Stepwise changes to a minibinder for a cupin domain protein

The target is a cupin domain-containing protein from Thermoplasmata.

Target sequence: MKKVSLAEFEASMPEGTKGVEFRPLLAQNVNPPNFYLRVFDISPGGFTPRHTHDWEHEIFVVKGTGKISLSDRYETISEGDAIYVEPNELHQFLNDGTTLMRMICVVPKQKST

Starting binder sequence: GEEEEIEELFEEIEELLERQEEIEEELEEEIEEAEGEKAEELEEELEYESRARRTYKQKLRQIKRLKSKGMSPETIKKLARQLLDIMRTQV

Computed backbone of the complex, before any changes:
């Protein structure tokens, strides 16, 4: 059993983001076989890149409220929502509110050739 | 073998850069159609997107330069995977 604490994990600020703190809590540090578990904190006015990729996201909003931008619309997301982002679906997360938005994001571990 | 694996990693990185460039072109079109505050918001988003893409493109050029100077295939693969991992860890 391996435990990693959110409060003790040093965040990074990924390229292309504004106001985003990234914490890959269960990723290369524990070398899991199938999934990475990551936490994103998005400050008011913050956003992730608008992008696509060939894997899915499974997301749970731990606290706060914001939006997901899709190819043709914005959808409000809030505390308690579970969000499935399809492979190759264009998406971006934004905090257009006044409080911190925290999300758990699970992605599959990418296989190396 | 080793050279083929490196080329596959470079191709993956280049595909992600091309997809990002296409997204930026779509954002530019949205900005042209947007009004006032919305246009300003989209312009800021585009600035962050394009800066990230330029950074990744510069890192790829650097890896290719190291390869041409004789850096070991194992090191080139490691650097390319690290760049690809960074590009793929976004939400």
């Amino acid at each position: 059993m391996k435990k990693v604490s959110l409060a003790e994990f040093e965040a990074s600020m990924p390229e292309g983001t504004k106001g985003v703190e990234f914490r890959p809590l269960l990723a290369q540090n524990v070398n899991p076989p199938n999934f990475y578990l990551r936490v994103f904190d998005i400050s008011p006015g913050g956003f992730t890149p608008r992008h696509t990729h060939d894997w899915e996201h499974e997301i749970f909003v731990v606290k706060g409220t914001g939006k997901i931008s899709l190819s043709d619309r914005y959808e409000t997301i809030s505390e308690g929502d579970a969000i499935y982002v399809e492979p190759n679906e264009l998406h971006q997360f934004l905090n257009d509110g006044t409080t911190l938005m925290r999300m758990i994001c699970v992605v599959p571990k990418q296989k190396s050739t | 073998g080793e050279e083929e694996e490196i080329e596959e990693l470079f191709e993956e990185i280049e595909e992600l850069l091309e997809r990002q460039e296409e997204i930026e072109e779509e954002l530019e079109e949205e900005i042209e159609e947007a009004e006032g505050e919305k246009a300003e918001e989209l312009e800021e988003e585009l600035e962050y997107e394009s800066r990230a893409r330029r950074t990744y493109k510069q890192k790829l050029r650097q890896i290719k330069r190291l390869k041409s100077k004789g850096m070991s295939p194992e090191t080139i693969k490691k650097l390319a995977r690290q760049l690809l991992d960074i590009m793929r860890t976004q939400v």

All structures and effects on binding described here were computed, and none was measured.

Step 1 was Tyr56→Phe, in the binder's second helix, where the tyrosine rested against target Glu15. With this change in place, predicted binding stayed level, and the starting design remained the parent, the best design so far. Phenylalanine made the same contact, suggesting that the hydroxyl added little.

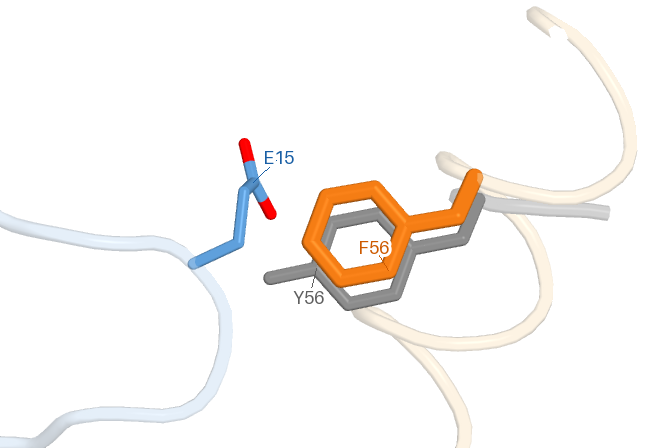
Tyr56→Phe near target Glu15, with the old side chain in gray, the new one in orange and target residues in blue. These views use one predicted model apiece and draw its polar contacts as dashes; the discussion ignores those that don't recur across predictions.

Step 2 was Thr89→Asn, in the binder's C-terminal tail. The threonine lay against target Phe22 and made a backbone hydrogen bond to target Arg38. The mutation greatly boosted predicted affinity and was carried forward. Asparagine kept the Phe22 contact, while the bond to Arg38 now came from binder Arg88. In the first helix, binder Leu16 reached target Trp55, and binder Arg19 met target His53 and hydrogen-bonded to target Asn88. Asparagine tolerates backbone shapes that β-branched threonine disfavors, so it may have let the whole binder settle more closely.

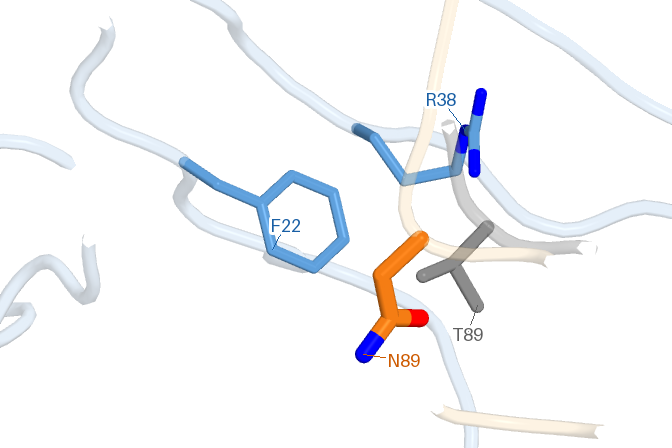
Thr89→Asn with target Phe22 and Arg38.

Step 3 was Arg88→Gln, at the end of the binder's third helix. Besides its backbone bond, the arginine packed against target Trp55 and Gln110. The calculation placed this variant below the parent. Glutamine held only the Trp55 contact, and the recent gains at binder Leu16 and Arg19 disappeared. Arginine's length and flat, charged tip suit an aromatic neighbor, and probably helped seat the first helix too.

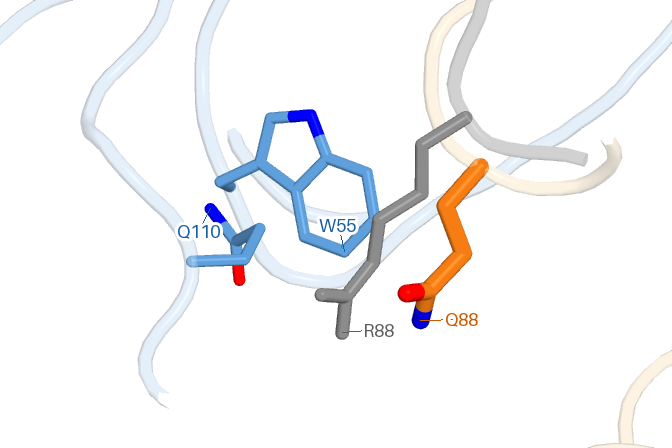
Arg88→Gln with target Trp55 and Gln110.

Step 4 was Tyr48→Glu + Arg88→Lys. Binder Tyr48, in the second helix, covered target Gly16, Thr17, Lys18 and Phe47, while Arg88 lay against target Trp55 and Gln110. Against the target, this form was predicted to perform far worse than the parent. No reliable bound arrangement emerged. Trading a broad ring for a charge could have been costly, but the two effects could not be separated.

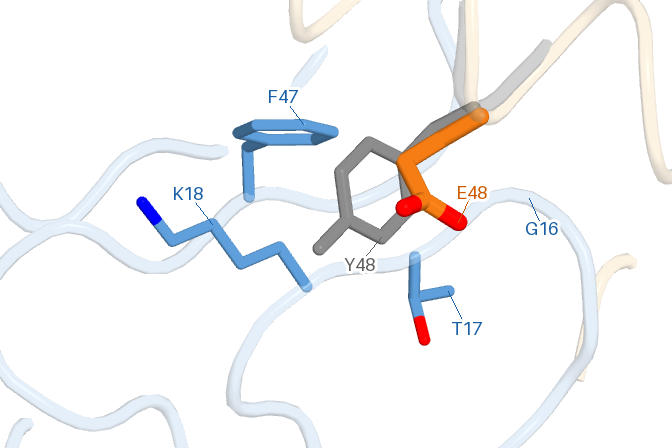
Tyr48→Glu with target Gly16, Thr17, Lys18 and Phe47.

Step 5 was Leu27→Tyr + Val91→Ala. Leu27, in the binder's first helix, touched target Arg50. The terminal Val91 filled a pocket lined by target Phe40, Thr48, His57, Ile59, Phe93, Met103 and Cys105, with a backbone bond to Thr48. This variant was predicted to bind more tightly, and it became the parent. Tyr27 stayed against Arg50, while Ala91 touched only Phe40 and Phe93 and bonded through its backbone to target His51. An aromatic ring suits an arginine partner, and a smaller terminal residue may fit with less strain, but neither change was tested alone.

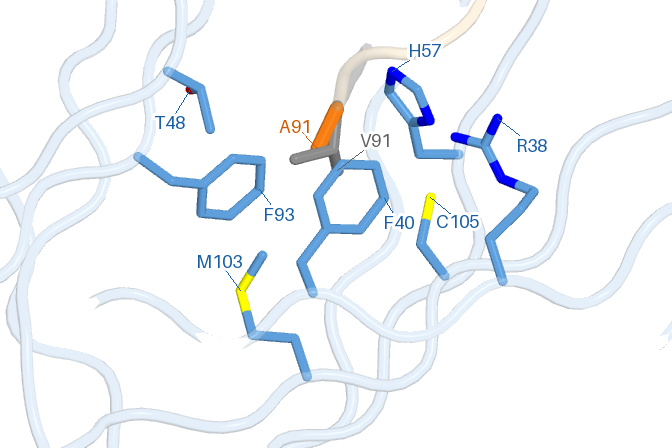
Val91→Ala with the target pocket, including Phe40, Thr48, His57 and Phe93.

Step 6 was Glu45→Gln + Arg88→Asn. Glu45, in the binder's second helix, lay on target Phe47 and hydrogen-bonded to target Gln92; Arg88 still met target Trp55, Gln110 and Arg38. Here the changes lowered predicted binding. Gln45 preserved both interactions, whereas the new asparagine retained only Trp55, and binder Leu16 and Arg19 lost packing. The resemblance to step 3 made position 88 the likelier cause.

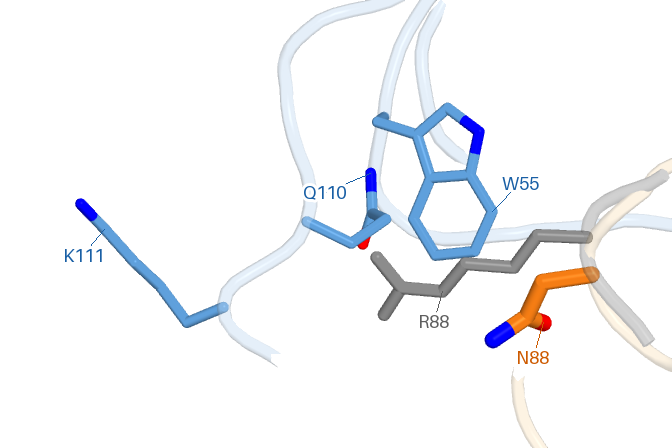
Arg88→Asn with target Trp55, Gln110 and Lys111.

Step 7 was Ala52→Gly + Asp85→Asn. Binder Ala52, in the second helix, sat against target Glu15, and Asp85, in the third, hydrogen-bonded to target Gln28. With these changes in place, computed binding fell. Both new residues only grazed the target, and the bond to Gln28 was gone. Glycine tends to loosen helices, and an amide accepts hydrogen bonds less strongly than a carboxylate, so either could have contributed.

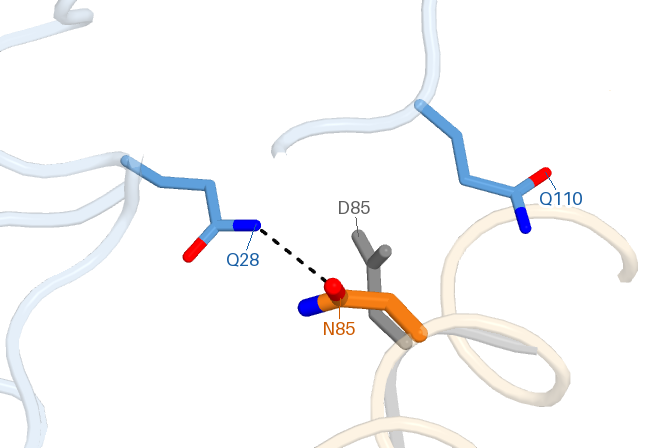
Asp85→Asn with target Gln28 and Gln110.

Step 8 was Ala91→Leu, at the binder's terminus, where alanine touched target Phe40 and Phe93. The mutation compromised predicted affinity. Leucine kept the backbone bond to target His51 and also reached target Thr48 and Cys105, but binder Leu16 and Arg19 lost contacts. Filling the pocket more fully seemed to come at the expense of the first helix's fit.

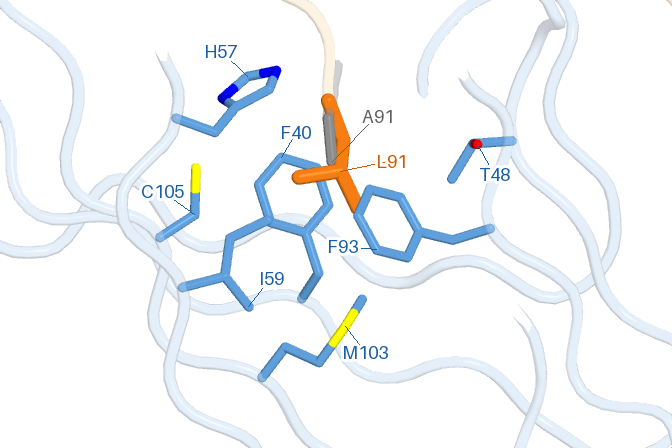
Ala91→Leu with the target pocket, including Phe40, Thr48, Phe93 and Cys105.

Step 9 was Arg19→Lys + Ala52→Gly. Binder Arg19 hydrogen-bonded to target Thr52 and Asn88 and lay against target His53, while binder Ala52 adjoined target Glu15. The prediction put the pair below the parent. Both replacements barely reached the target. Lysine keeps the charge but lacks arginine's spread of hydrogen-bond donors, which could explain the loss, although the glycine might equally have been responsible.

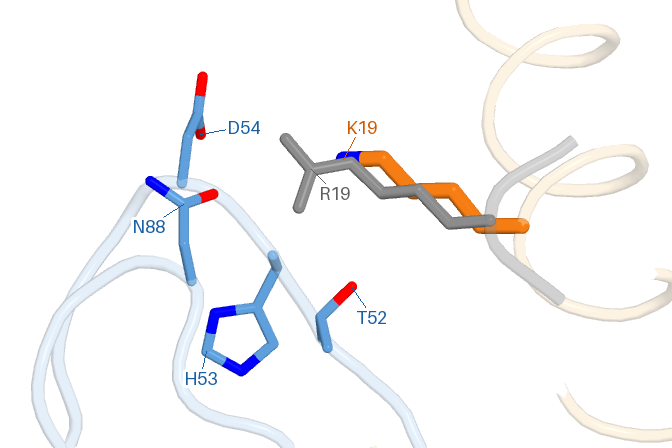
Arg19→Lys with target Thr52, His53, Asp54 and Asn88.

Step 10 was Glu49→Gln, in the binder's second helix. The glutamate packed against target Pro49 and Arg50 and hydrogen-bonded to the backbone of Arg50. The glutamine form performed on a par with the parent in the model and was not kept. All those interactions survived, so shape and hydrogen bonding apparently mattered more than charge.

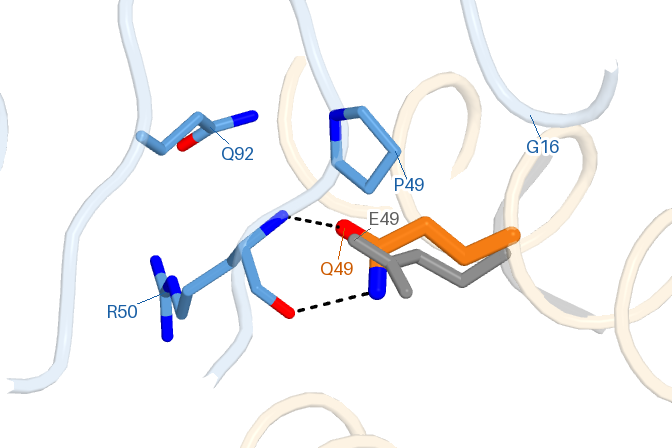
Glu49→Gln with target Pro49, Arg50 and Gln92.

Step 11 was Glu8→Lys, early in the binder's first helix, where the glutamate only brushed target Thr113. The variant was expected to bind about as tightly as the parent, which was retained. Lysine found no lasting partner, although binder Arg81 gained a bond to the backbone of Thr113. Position 8 was probably too peripheral for a charge reversal to matter.

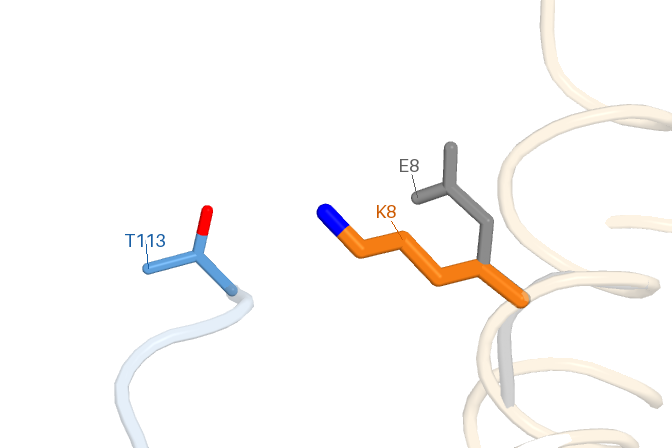
Glu8→Lys near target Thr113.

Step 12 was Glu5→Ile + Arg88→Tyr. Binder Glu5, in the first helix, touched target Thr113, and Arg88 had its usual contacts with target Trp55, Gln110 and Arg38. Here predicted binding dropped sharply. The binder docked differently, with Ile5 making no stable contact and Tyr88 lying against target Phe22 and Pro24, still bonded through its backbone to Arg38. A rigid ring may have been unable to follow arginine's path, though the share due to Ile5 was unknown.

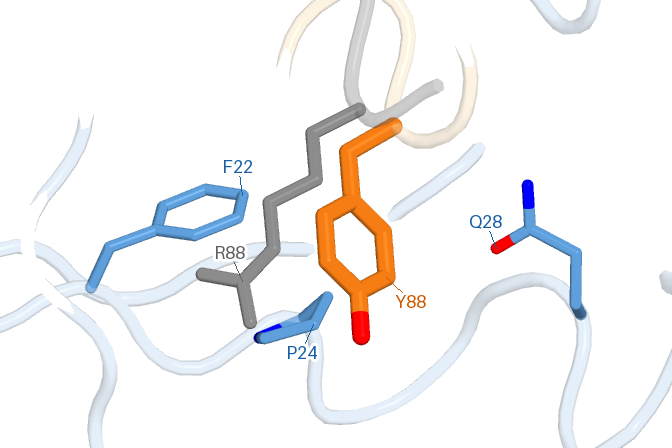
Arg88→Tyr with target Phe22, Pro24 and Gln28, the old binder laid onto the new pose.

Step 13 was Lys38→Glu, in the binder's second helix, where the lysine hydrogen-bonded to target Tyr74. With glutamate in place, modelled binding fell. The new side chain made no consistent contact, and distant binder Leu16 and Arg19 lost interactions as well. The lost bond might have mattered, or the added negative charge might have disturbed an already acidic stretch of the binder.

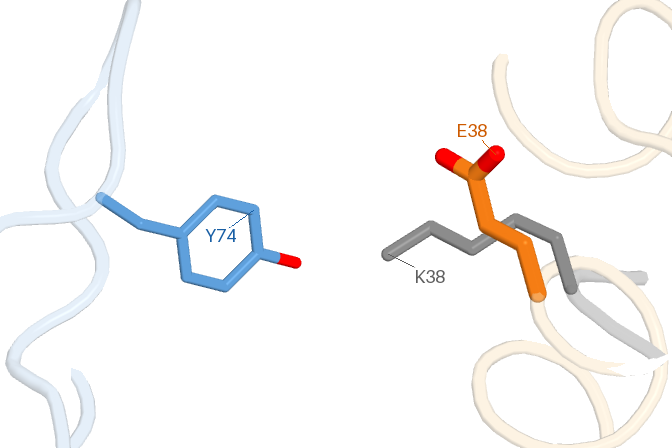
Lys38→Glu near target Tyr74.

Step 14 was Lys38→Pro + Asp85→Glu, replacing the binder's hydrogen-bond partners for target Tyr74 and Gln28, respectively. The mutations left predicted affinity about the same and were not adopted. Proline made no lasting contact, while the longer Glu85 kept the Gln28 bond and also reached target Gln110. Either the Tyr74 bond was dispensable or Glu85 made up for it, so its loss alone was not a secure explanation for step 13.

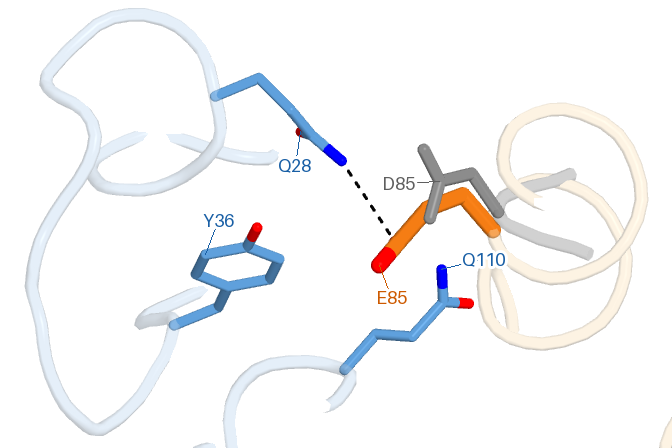
Asp85→Glu with target Gln28, Tyr36 and Gln110.

Step 15 was Tyr48→Ala + Ala52→Leu, a helical turn apart on the binder. The tyrosine spanned target Gly16, Thr17, Lys18 and Phe47, and the alanine met target Glu15. The calculation ranked this variant far below the parent. Ala48 lost Thr17 and Lys18, while Leu52 extended to target Gly16 and Pro49. Moving bulk along the helix may have both uncovered one patch and crowded another.

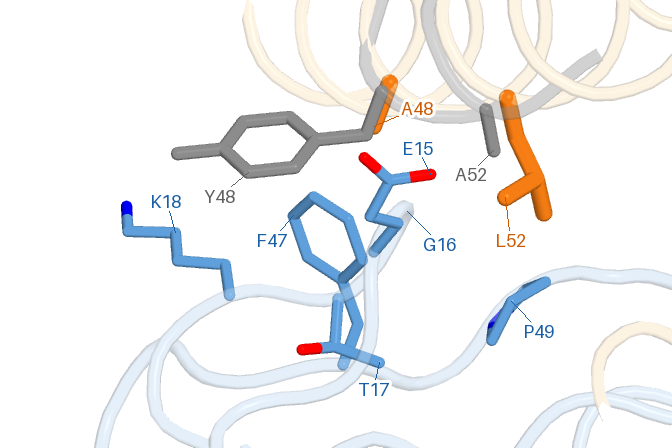
Tyr48→Ala + Ala52→Leu with target Glu15, Gly16, Thr17, Lys18, Phe47 and Pro49.

Step 16 was Leu9→Ile, in the binder's first helix, where leucine just reached target Thr113. The isoleucine form was predicted to perform much like the parent, which stayed. It skimmed target Ser112 instead, and new contacts from binder Gln20 and Arg81 brought no clear benefit. A conservative swap at the rim probably altered little that mattered.

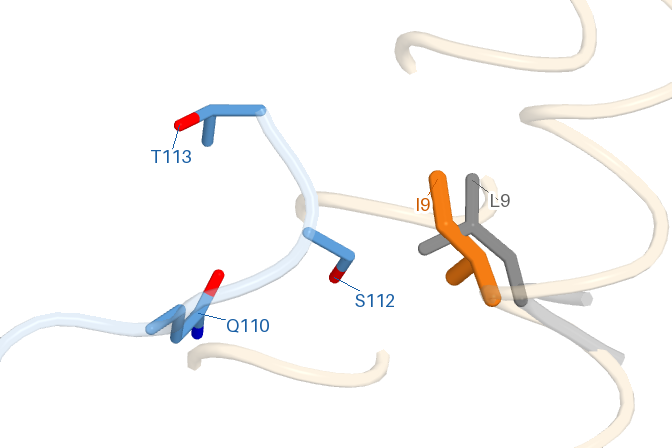
Leu9→Ile with target Gln110, Ser112 and Thr113.

Step 17 was Lys38→Arg + Arg88→Lys. Binder Lys38 bonded to target Tyr74, and Arg88 engaged target Trp55, Gln110 and Arg38. This variant was predicted to bind less tightly than the parent. The new arginine kept the Tyr74 bond but approached the like charge of target Arg50, while Lys88 held only Trp55. Repulsion may have contributed, but the pattern at position 88 echoed glutamine and asparagine, suggesting that positive charge alone was insufficient there.

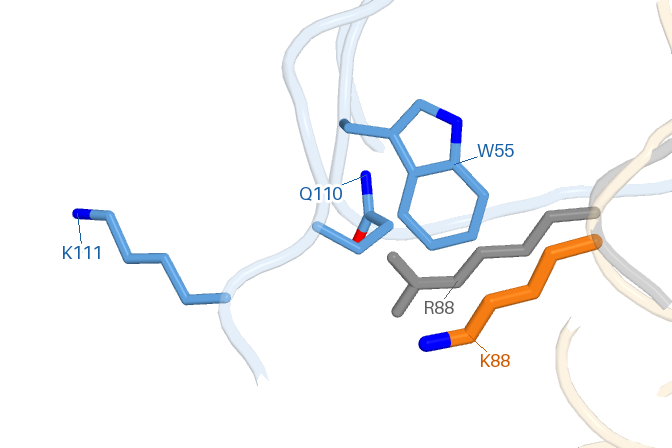
Arg88→Lys with target Trp55, Gln110 and Lys111.

Step 18 was Ala52→Glu, at the binder position facing target Glu15. Here the change lowered predicted binding severely, and the model found no convincing way to dock the binder. A longer, acidic side chain would plausibly crowd this loop and repel Glu15. Together with the glycine and leucine variants, this pointed to a close fit that suited a methyl group.

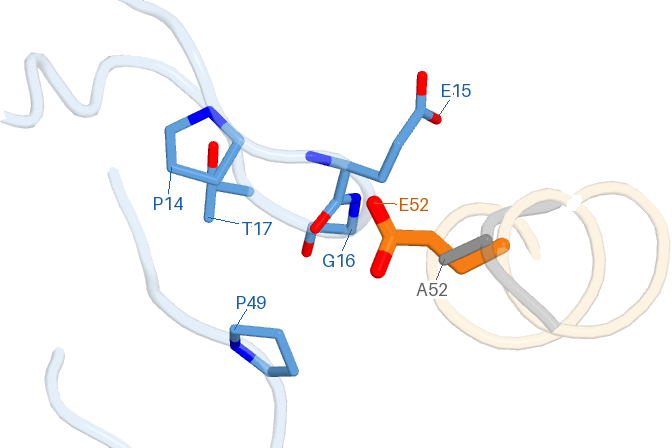
Ala52→Glu with the target loop from Pro14 to Thr17 and with Pro49, the variant laid onto the earlier design's pose.

Step 19 was Glu30→Met, in the binder's first helix, where the glutamate formed a salt bridge with target Arg50. With methionine in place, predicted binding declined. It scarcely touched Arg50, and binder Glu49 also lost its packing there. The salt bridge probably held the arginine in position for its other partners.

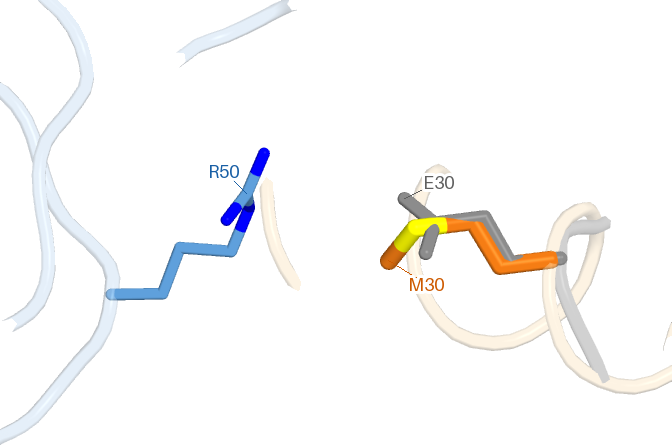
Glu30→Met beside target Arg50.

The best design overall came from step 5 and carried Leu27→Tyr + Thr89→Asn + Val91→Ala. It was predicted to bind far better than the starting design, with a confidently modelled interface.

Final binder sequence: GEEEEIEELFEEIEELLERQEEIEEEYEEEIEEAEGEKAEELEEELEYESRARRTYKQKLRQIKRLKSKGMSPETIKKLARQLLDIMRNQA

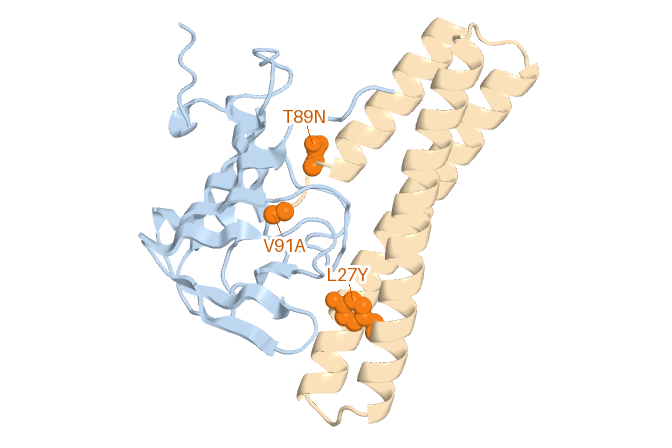
The final complex, with the target in pale blue, the binder in pale orange and the side chains that differ from the start as orange spheres.

For this target, the predictions favor a binder whose tail reaches the pocket at target Phe40 and Phe93 while its helices cover the surrounding loops. In and near that tail, they favor arginine at binder position 88 against target Trp55 and Gln110, asparagine at 89 beside target Phe22, and alanine over leucine at 91. Every variant lacking Arg88 fared worse, and extra pocket contacts were no guarantee of improvement.

On the first helix, the predictions favor an acid at binder position 30 to pair with target Arg50. The best design also had Tyr27 against that arginine, Leu16 on target Trp55, and Arg19 bonding to target Thr52 and Asn88, though none of these was tested alone. On the second helix, they favor alanine at 52 and, on evidence from paired changes, a broad aromatic residue at 48 across target Gly16 to Lys18 and Phe47. On the third, an acid at 85 preserved the bond to target Gln28.

Binder positions 8, 9, 49 and 56 tolerated the substitutions tried. The predictions argue against an acid at binder position 38 or 52 and, less certainly, against glycine or extra bulk at 52.